The target, a DUF3108 domain-containing protein from Maribacter: MKSKIWIFLTSIFIFISLNAQDINGKWIEFEIPNSLRSKQVNIIEIKNDSLFSYDFNQLQEKTKIKISENSISLLDTLKVDYKFSGHNILELRPYYKNKKIDEPAIFHRLLPTKLGSNVKGDFEGFSYTVQLEKENLSFKLGEKRSIKDLIRIYYPPLVSDMVSINSFAGTSFLCFYQLGIIRYAFPIIELKKSSMIIYGIPYHKGEIILSKVE

The starting nanobody, numbered sequentially rather than by an antibody scheme: QVQLQESGGGLVQAGGSLRLSCAASERTFGIRAMGWFRQGPGKEREFAAAIWVKVGVTYYADSVKGRFTISRDNDKNTVYLQMNSLKPDDTAVYYCAATARRFILFTDKARQYDYWGQGTQVTVSS

In silico complex, binder last:
């Protein structure tokens, strides 16, 4: 009798815990369509009573916070309302003295990159291709020249001068450079010998699969 | 690329007023906040005032509250700093700053700003 009651209560507790959404983690902002992208790759980390702001992997600011049911408080005058869409999408709306100060920002949780079997970490010199919107794009990782790539489709008239893979905190990113600076970074879900899967492209719902050119 | 140009600096007697302007280039859509910073002789650069440009919400350093007013032109990415009741301690180079970053929480932090002007001198004589 007692063991069945304990199992039942334990199951309820586990079920409740598994459905609780956790705001802790690292989050990357993707641009809203038709707006100018920031010059910096906006990554934040929420870690209990702290919020860390990054430009890609470079820490810019650390702030003490208090997390409540629907908001994050910073100082007496700053508040950020938050809303989840599933476990991995976070909408943040900032307020100053109870007035909205910007439109909501959409953040995606950074997940660890899955490496395929026998994949080693050096991809420099590999070429990839993708078919998007009746255009076939190809680029070579590590090549330093002006290249036509998927960035140009989504952010004309911009072109990248290099594309490479970089890592931060267990996540690998397909990084697009302009004038020696990472301007865009897209998280890699899975990296295989023959392909990679990225996400976070504005205008494009879901994942994009890039295929290695043989 | 955003370029910022300050104007309106100069020499003024204590108790007087000046109005600074900061004009952003034609390619400034996407600017989320603008602000003014200043650096006096022998001092570190300090925050003066900021505005979230879309909604018009303002934030001021304690040292200028009630004397300075930041405002914007709704049709342009231009901000103004009206400085009243000027004191000799207000003598500084005034820098305009702007940011296109989304999710801006602390407009009083210089590292939040991606774009900076060259500065304009304000001198307040006794």
């Amino acid at each position: 009798m007692k063991s069945k009651i304990w199992i039942f209560l334990t199951s309820i507790f586990i079920f409740i815990s598994l459905n609780a959404q956790d705001i802790n983690g690292k989050w990357i902002e993707f641009e809203i369509p038709n707006s100018l992208r920031s010059k910096q790759v906006n990554i934040i980390e929420i870690k209990n009573d702290s919020l860390f702001s990054y430009d890609f992997n470079q820490l810019q600011e650390k702030t003490k916070i208090k997390i409540s049911e629907n908001s994050i408080s910073l100082l007496d005058t700053l508040k950020v309302d938050y809303k989840f869409s599933g476990h991995n999408i976070l909408e943040l709306r900032p307020y100053y003295k109870n007035k909205k100060i910007d439109e909501p920002a959409i953040f995606h949780r950074l997940l660890p990159t899955k490496l395929g079997s026998n994949v080693k970490g050096d991809f420099e010199g590999f070429s990839y291709t993708v078919q998007l919107e009746k255009e076939n794009l190809s680029f070579k990782l590590g090549e330093k020249r002006s290249i036509k790539d998927l960035i140009r489709i989504y952010y004309p008239p911009l072109v990248s001068d290099m594309v490479s893979i970089n890592s931060f905190a267990g996540t690998s990113f397909l990084c697009f450079y302009q004038l020696g600076i990472i301007r865009y970074a897209f998280p890699i879900i899975e990296l295989k010998k023959s392909s990679m899967i990225i996400y976070g492209i504005p205008y494009h719902k879901g994942e994009i699969i890039l295929s290695k050119v043989e | 690329q955003v370029q910022l140009q300050e104007s309106g600096g100069g020499l003024v007697q204590a108790g007087g007023s000046l109005r600074l302007s900061c004009a952003a280039s034609e390619r400034t859509f996407g600017i989320r906040a603008m602000g003014w910073f200043r650096q006096g002789p022998g001092k570190e650069r300090e925050f003066a005032a900021a505005i979230w440009v879309k909604v018009g919400v303002t934030y001021y350093a304690d040292s200028v509250k009630g004397r300075f007013t930041i405002s914007r032109d709704n049709d342009k990415n231009t901000v103004y700093l009206q400085m009243n009741s000027l004191k000799p301690d207000d003598t500084a180079v005034y820098y305009c700053a702007a940011t296109a970053r989304r999710f801006i929480l602390f407009t009083d932090k210089a590292r939040q700003y991606d774009y900076w002007g060259q500065g304009t001198q304000v001198t307040v004589s006794s």

The site lay across target strands bearing hydrophobic Leu74, Val80, Leu92 and Phe107 and acidic Glu29 and Glu61, and extended into nearby loops. The binder's CDR3 covered these strands, while CDR2 met target Tyr96 and Ile101. Nothing was made or tested; all structures and binding effects were computed. Each variant introduced swaps into the baseline, the best binder so far.

The first variant changed Ile104 to Leu, Leu105 to Pro, Phe106 to Asn and Tyr115 to Phe. Leu105 and Phe106 had covered the patch around target Leu74, Ile104 had grazed target Ile101, and Tyr115 had met target Lys39. The variant was predicted to underperform the baseline. The pose shifted, Pro105 lost target Val80, and Asn106 traded hydrophobic packing for a hydrogen bond to target Glu61, probably a poor exchange.

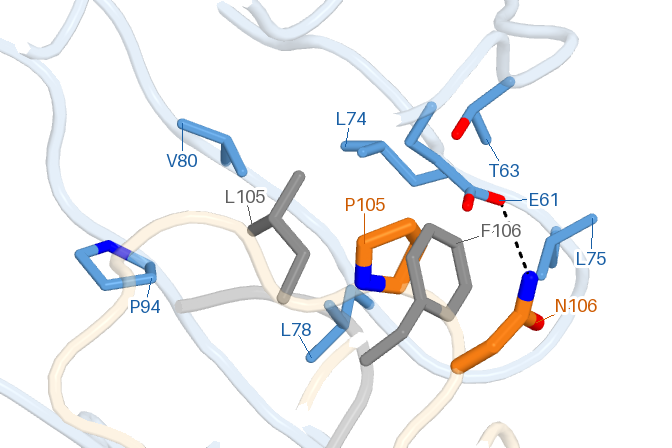
Leu105 to Pro and Phe106 to Asn, with old side chains gray, new ones orange, and target residues including Glu61, Leu74 and Val80 blue. The close-ups each come from a single predicted structure, whose polar contacts are dashed; some don't hold up in repeat predictions, and the text doesn't count them.

Next came Arg32 to Tyr, Val57 to Thr and Arg111 to His, one in each CDR. The arginines had formed salt bridges with target Asp102 and Glu61, respectively, and Val57 had touched target Tyr96, Lys99 and Ile101. The prediction was a loss in affinity. No reliable pose emerged, perhaps because both charge pairs were removed.

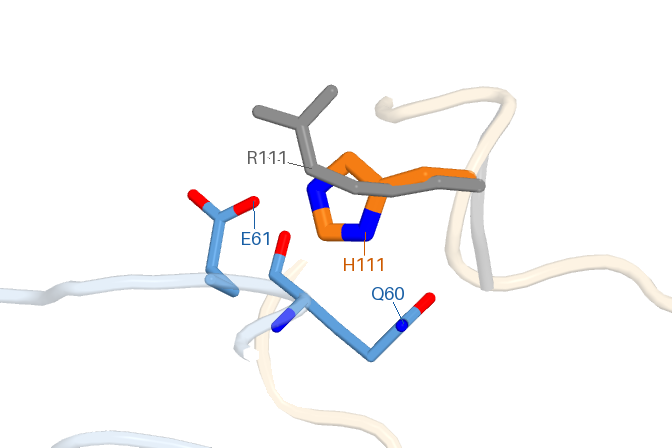
Arg111 to His, overlaid on the earlier pose, near target Gln60 and Glu61.

Another variant combined Ala100 to Val, Phe106 to Trp and Gln112 to Arg in CDR3. Ala100 had brushed target Ser38, Phe106 had rested on target Thr63 and nearby leucines, and Gln112 had lacked a steady partner. The swaps increased predicted affinity and became the baseline. Val100 lay against target Leu36, Arg37 and Ser38, and Arg112 hydrogen-bonded to target Ser53. Trp106 met target Leu51 and Ser53, with hydrogen bonds to target Glu61 and Thr63. A broad ring bearing a donor may suit this partly polar surface, though no swap was isolated.

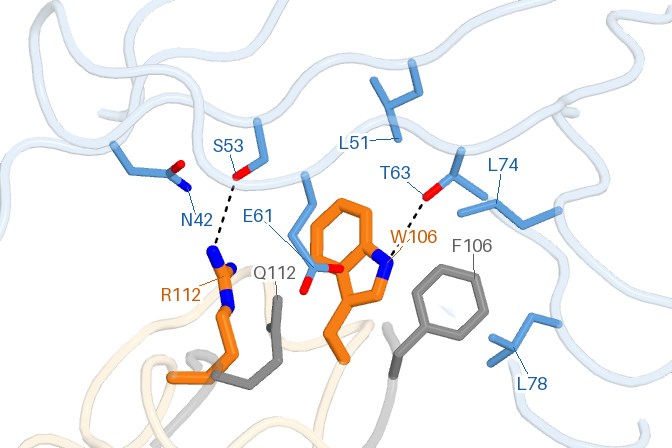
Phe106 to Trp and Gln112 to Arg near target Leu51, Ser53, Glu61 and Thr63.

Phe29 to Ser, Arg102 to Val, Leu105 to Tyr and Arg111 to Asn followed. On the target, Phe29 had touched Asn34, Arg102 had met Glu31 and Ile32, Leu105 had covered the Leu74 patch, and Arg111 had paired with Glu61. The variant was predicted to bind far worse. Its placement was uncertain, but removing arginines beside target acids plausibly contributed.

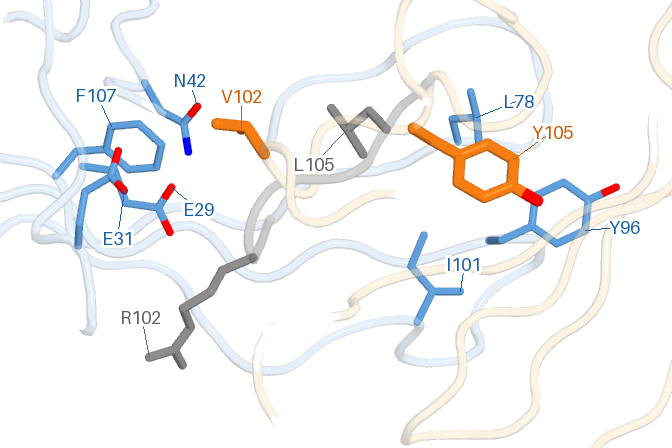
Leu105 to Tyr and Arg102 to Val with target Glu29, Glu31, Leu78 and Tyr96.

Arg112 to Glu and Asp114 to Asn altered CDR3 residues that had hydrogen-bonded to target Ser53 and Lys39, the latter through the binder's backbone. In the model, this binder fell short of the baseline. Both bonds gave way to glancing contacts, and binder Val100 lost target Arg37 and Ser38, suggesting that these polar links helped seat the loop.

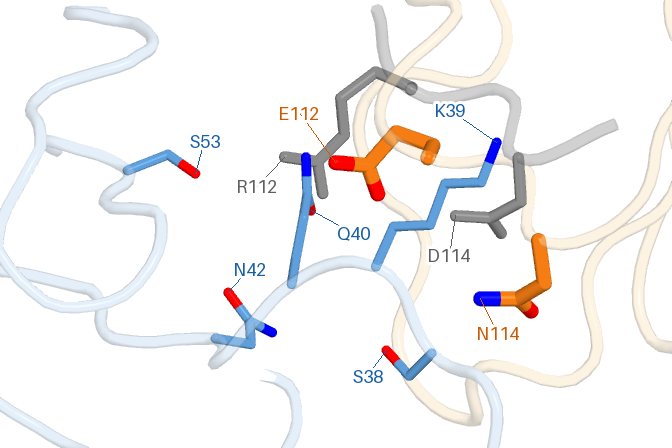
Asp114 to Asn and Arg112 to Glu near target Ser38, Lys39, Gln40 and Ser53.

The next swaps were Val55 to Ile, Phe103 to Ile, Arg112 to Pro and Tyr115 to Ile. Phe103 had sat among target Val80, Leu92, Ala105 and Phe107. Val55 had touched target Lys100 and Ile101, while Arg112 and Tyr115 had hydrogen-bonded to target Ser53 and Arg37. A large loss in affinity was predicted. No dependable pose was found; losing the Phe103 ring along with hydrogen-bonding side chains may have been responsible.

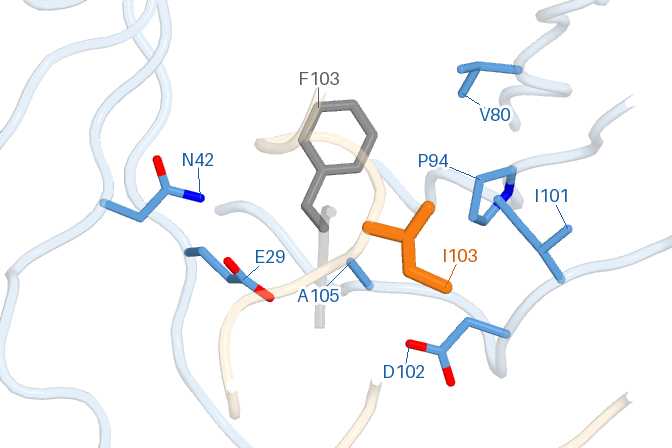
Phe103 to Ile, overlaid on the earlier pose, near target Val80, Pro94 and Ala105.

Tyr59 to Lys in CDR2 was paired with Leu105 to Tyr. Tyr59 had leaned on target Tyr96, and Leu105 on target Leu74, Val80 and Pro94. The pair decreased computed affinity. Lys59 still reached target Tyr96, but Tyr105 lost target Leu74, so leucine may fit that patch better than a larger, more polar ring.

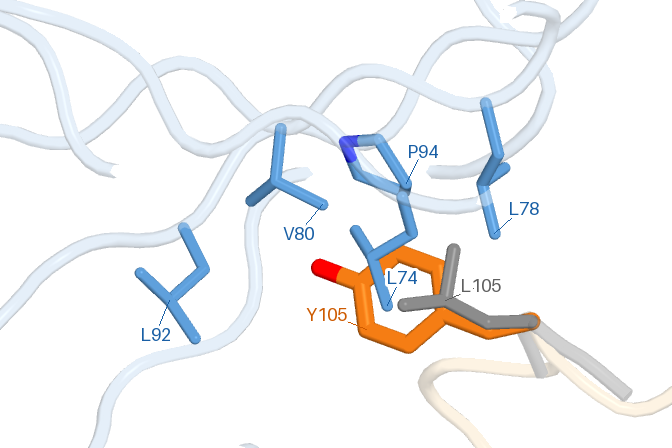
Leu105 to Tyr near target Leu74, Val80 and Pro94.

Gly30 to Val, Arg102 to Val, Ile104 to Arg and Leu105 to Pro came together. Gly30 and Ile104 had only skimmed the target, whereas Arg102 had met target Glu31 and Ile32, and Leu105 the hydrophobic patch. Modelled binding was far worse. The binder could not be placed reliably, so the changes at well-engaged positions 102 and 105 were only suspects.

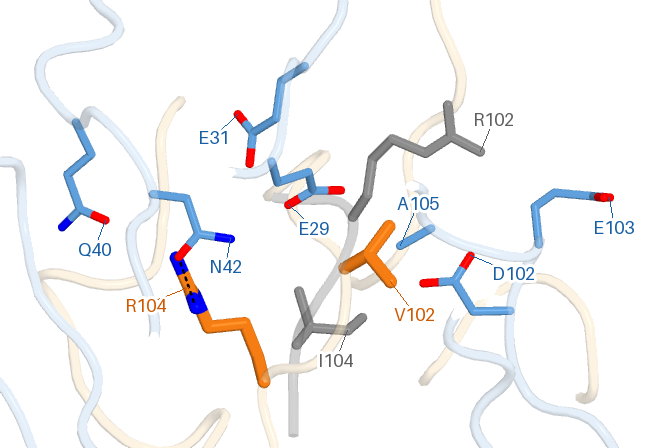
Arg102 to Val and Ile104 to Arg with target Glu29, Glu31 and Asp102.

Gly30 to Arg in CDR1 and Ile104 to Asn in CDR3 replaced residues that had grazed target Asn34 and Leu36, and target Asp102, respectively. This binder was predicted to outperform the baseline and replaced it. Arg30 rested on target Leu36, Asn104 had no steady partner, and binder Arg111 regained a hydrogen bond to the backbone of target Gln60. Arginine's long aliphatic stem may have supplied packing that glycine could not, though either swap could have helped.

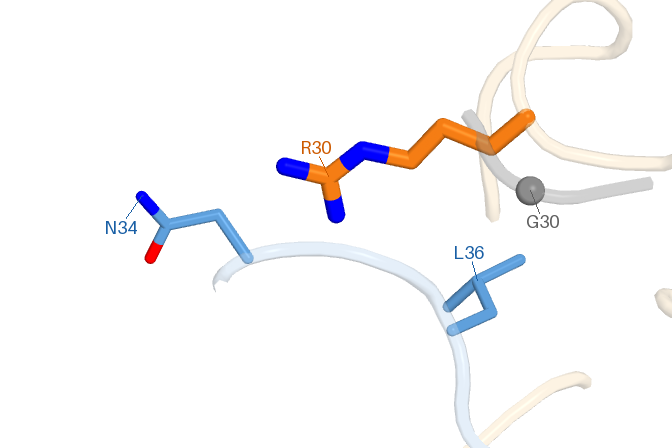
Gly30 to Arg near target Asn34 and Leu36.

In CDR2, Lys54 to Arg accompanied Val55 to Thr. Lys54 had paired with target Glu103, and Val55 had touched target Lys100 and Ile101. The prediction showed no real difference, and the baseline stayed. Arg54 kept the salt bridge, and Thr55 hydrogen-bonded to the backbone of target Ile101. Lost packing, including that of binder Trp52 on target Tyr96, may have offset the new bond.

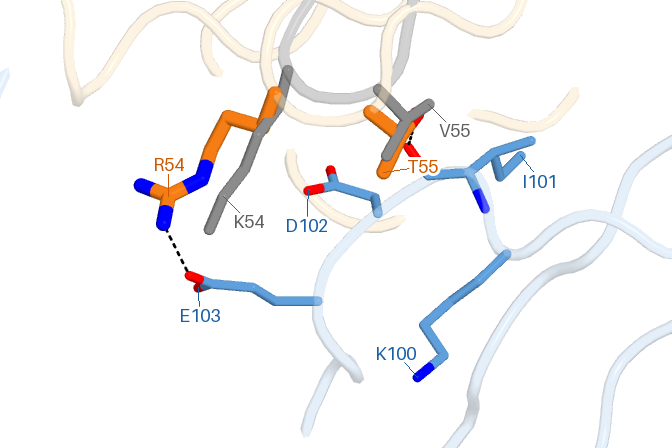
Val55 to Thr and Lys54 to Arg near target Lys100, Ile101 and Glu103.

A further variant carried Arg30 to Tyr, Lys54 to Arg, Tyr59 to Trp and Arg102 to Tyr. The old residues had engaged target Leu36, Glu103, Tyr96 and Glu29, respectively. The swaps sharply decreased predicted affinity. The pose was unresolved, but tyrosine could not have preserved the salt bridge from Arg102 to target Glu29, one plausible cause.

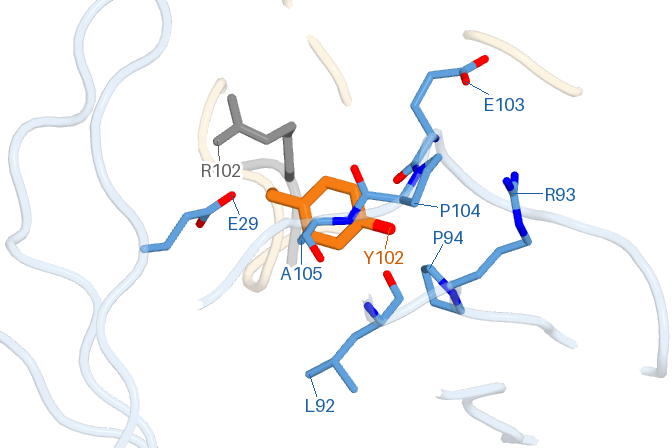
Arg102 to Tyr, overlaid on the earlier pose, near target Glu29, Pro104 and Ala105.

Arg101 to Leu and Leu105 to Asp came next. Arg101 had hydrogen-bonded to target Gln40, and Leu105 had covered target Leu74 and Val80. By prediction, the variant bound far worse. No convincing pose resulted. Burying a carboxylate against hydrocarbon is costly, and the loss of arginine's hydrogen bond may have added to the penalty.

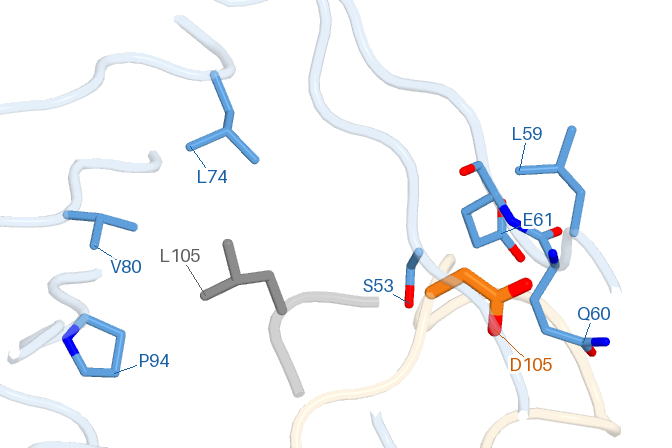
Leu105 to Asp, overlaid on the earlier pose, near target Leu74, Val80 and Pro94.

Arg32 to Lys was tried with Phe103 to Asn. Arg32 had paired with target Asp102, and Phe103 had nestled among target Ile44, Val80, Leu92, Ala105 and Phe107. The modelled binder fell far below the baseline. Lys32 kept the salt bridge, but Asn103 left the cluster for target Pro94 and Asp102, making lost hydrophobic burial the likelier cause.

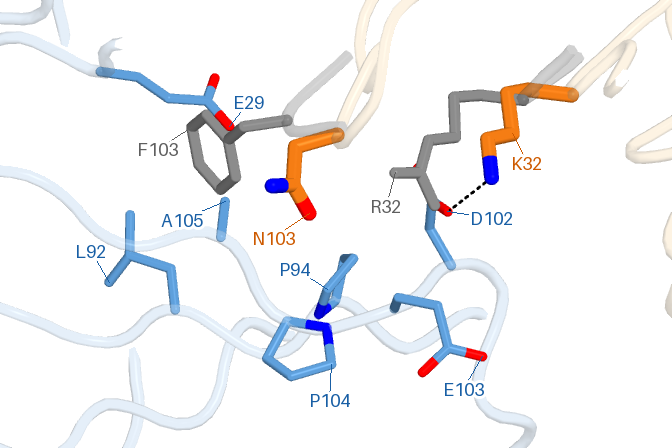
Phe103 to Asn and Arg32 to Lys near target Leu92, Pro94 and Asp102.

Phe103 to Met and Lys109 to Leu changed that same ring and a CDR3 residue lying against target Glu61. The computed result was a large loss in affinity. Leu109 still touched target Glu61, and Met103 kept most of the cluster, although binder Arg30, Arg102 and Arg111 lost some contacts. A flexible chain may replace a flat ring poorly, but the contacts did not explain so large a loss.

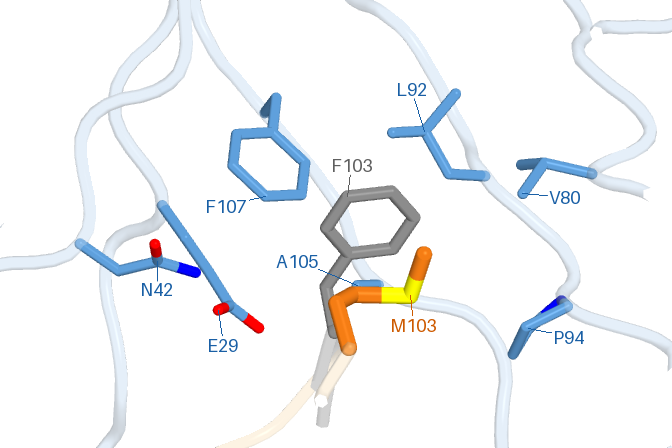
Phe103 to Met near target Val80, Leu92, Ala105 and Phe107.

Phe103 to Trp was then combined with Tyr115 to Asn. Phe103 had occupied the hydrophobic cluster, and Tyr115 had hydrogen-bonded to the backbone of target Arg37. The swaps lowered predicted affinity. Trp103 kept the cluster except target Ile44, while Asn115 made no lasting contact. Either an oversized ring or the missing bond could have been responsible.

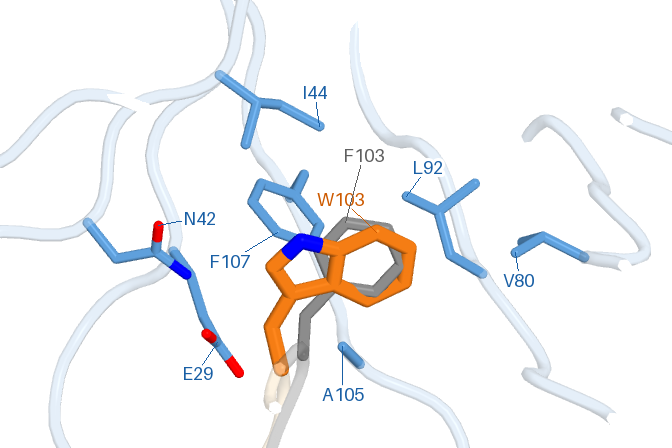
Phe103 to Trp near target Ile44, Val80, Leu92 and Phe107.

Ile31 to Val, Arg102 to Gln and Arg111 to Lys followed. Ile31 had brushed target Leu36, and the arginines had formed salt bridges with target Glu29 and Glu61. The variant bound worse in the model. Val31 had no steady contact and Lys111 kept its bridge, while Gln102 touched target Glu29 without pairing charges, again suggesting that positive charge mattered there.

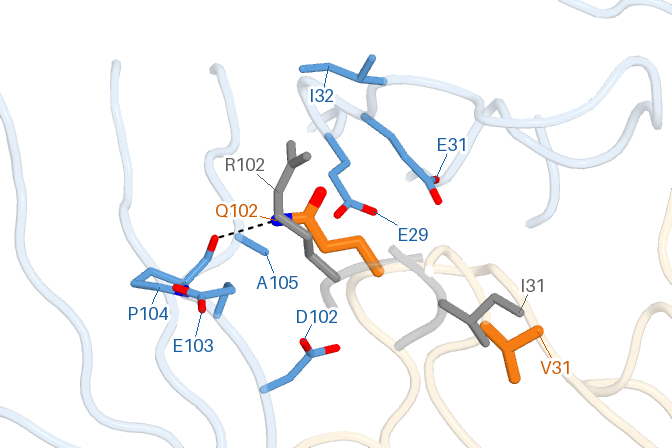
Arg102 to Gln and Ile31 to Val with target Glu29, Glu31 and Pro104.

Arg112 to Pro and Tyr115 to Asn replaced the hydrogen-bond partners of target Ser53 and Arg37. This binder was predicted to underperform the baseline by a wide margin. Its pose remained uncertain. Proline cannot donate a hydrogen bond and restricts the backbone, so it may also have distorted CDR3.

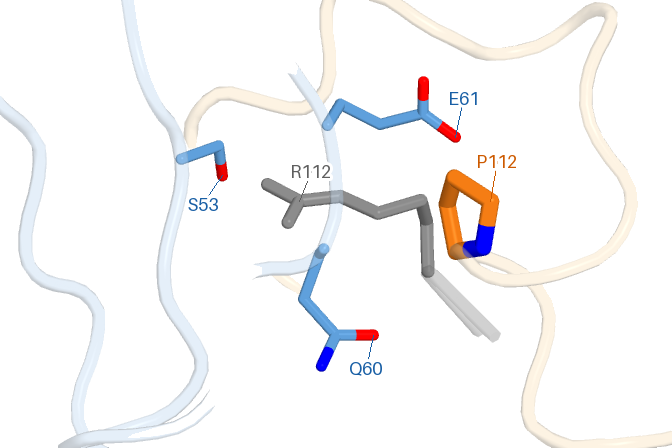
Arg112 to Pro, overlaid on the earlier pose, near target Ser53, Gln60 and Glu61.

Thr28 to Leu, Phe29 to Ser, Val55 to Thr and Thr107 to Ile were made together. In this baseline, only Val55 of the four had held steady contacts, with target Lys100 and Ile101. The prediction was a gain in affinity, and all four were kept. Thr55 touched target Ile101 and hydrogen-bonded to its backbone, while the others remained without steady partners. That bond may have helped, but it had brought no net gain alongside Lys54 to Arg, so the contacts did not fully explain the result.

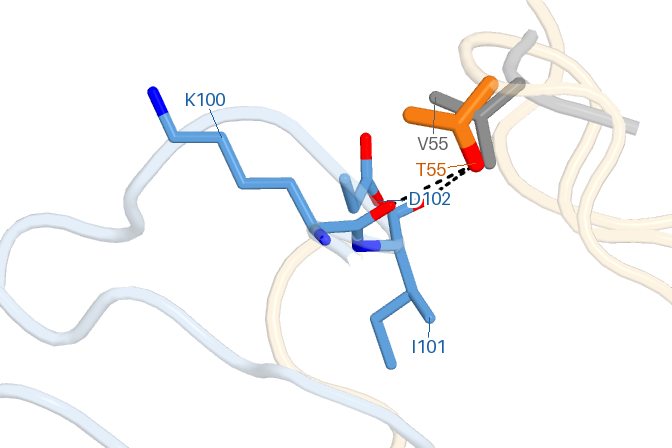
Val55 to Thr near target Lys100, Ile101 and Asp102.

This variant was the best overall, predicted to bind far better than the starting nanobody: QVQLQESGGGLVQAGGSLRLSCAASERLSRIRAMGWFRQGPGKEREFAAAIWVKTGVTYYADSVKGRFTISRDNDKNTVYLQMNSLKPDDTAVYYCAATVRRFNLWIDKARRYDYWGQGTQVTVSS

It carried Thr28 to Leu, Phe29 to Ser, Gly30 to Arg, Val55 to Thr, Ala100 to Val, Ile104 to Asn, Phe106 to Trp, Thr107 to Ile and Gln112 to Arg.

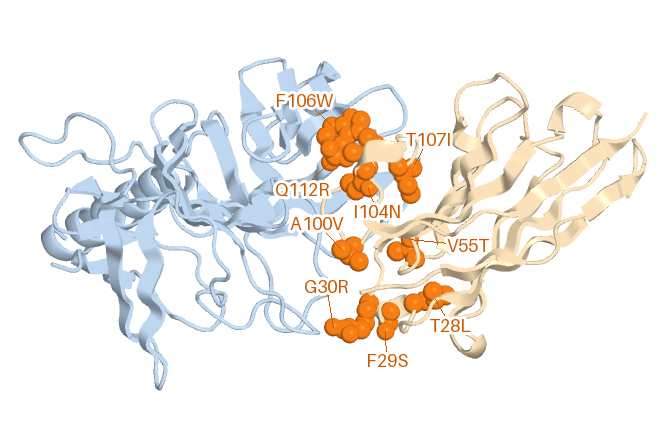
The final complex, with the target pale blue, the binder pale orange and side chains that differ from the start as orange spheres.

The predictions favored a CDR3 with a closely fitted hydrophobic center: Phe103 among target Val80, Leu92, Ala105 and Phe107, Leu105 on target Leu74 and Val80, and Trp106 on the partly polar surface near target Leu51 and Thr63. Around it, they favored positive side chains at binder positions 32, 102 and 111, facing target Asp102, Glu29 and Glu61, and hydrogen bonds from binder Arg101, Arg112, Asp114 and Tyr115. Binder Arg30 and Val100 covered target Leu36, while binder Trp52, Thr55, Val57 and Tyr59 gathered around target Tyr96 and Ile101. Because swaps always came in groups, these preferences remain inferences. Still, every variant that replaced binder Arg102, Phe103, Leu105, Arg111 or Tyr115, or put proline into CDR3, was predicted to bind worse, making those the changes to avoid.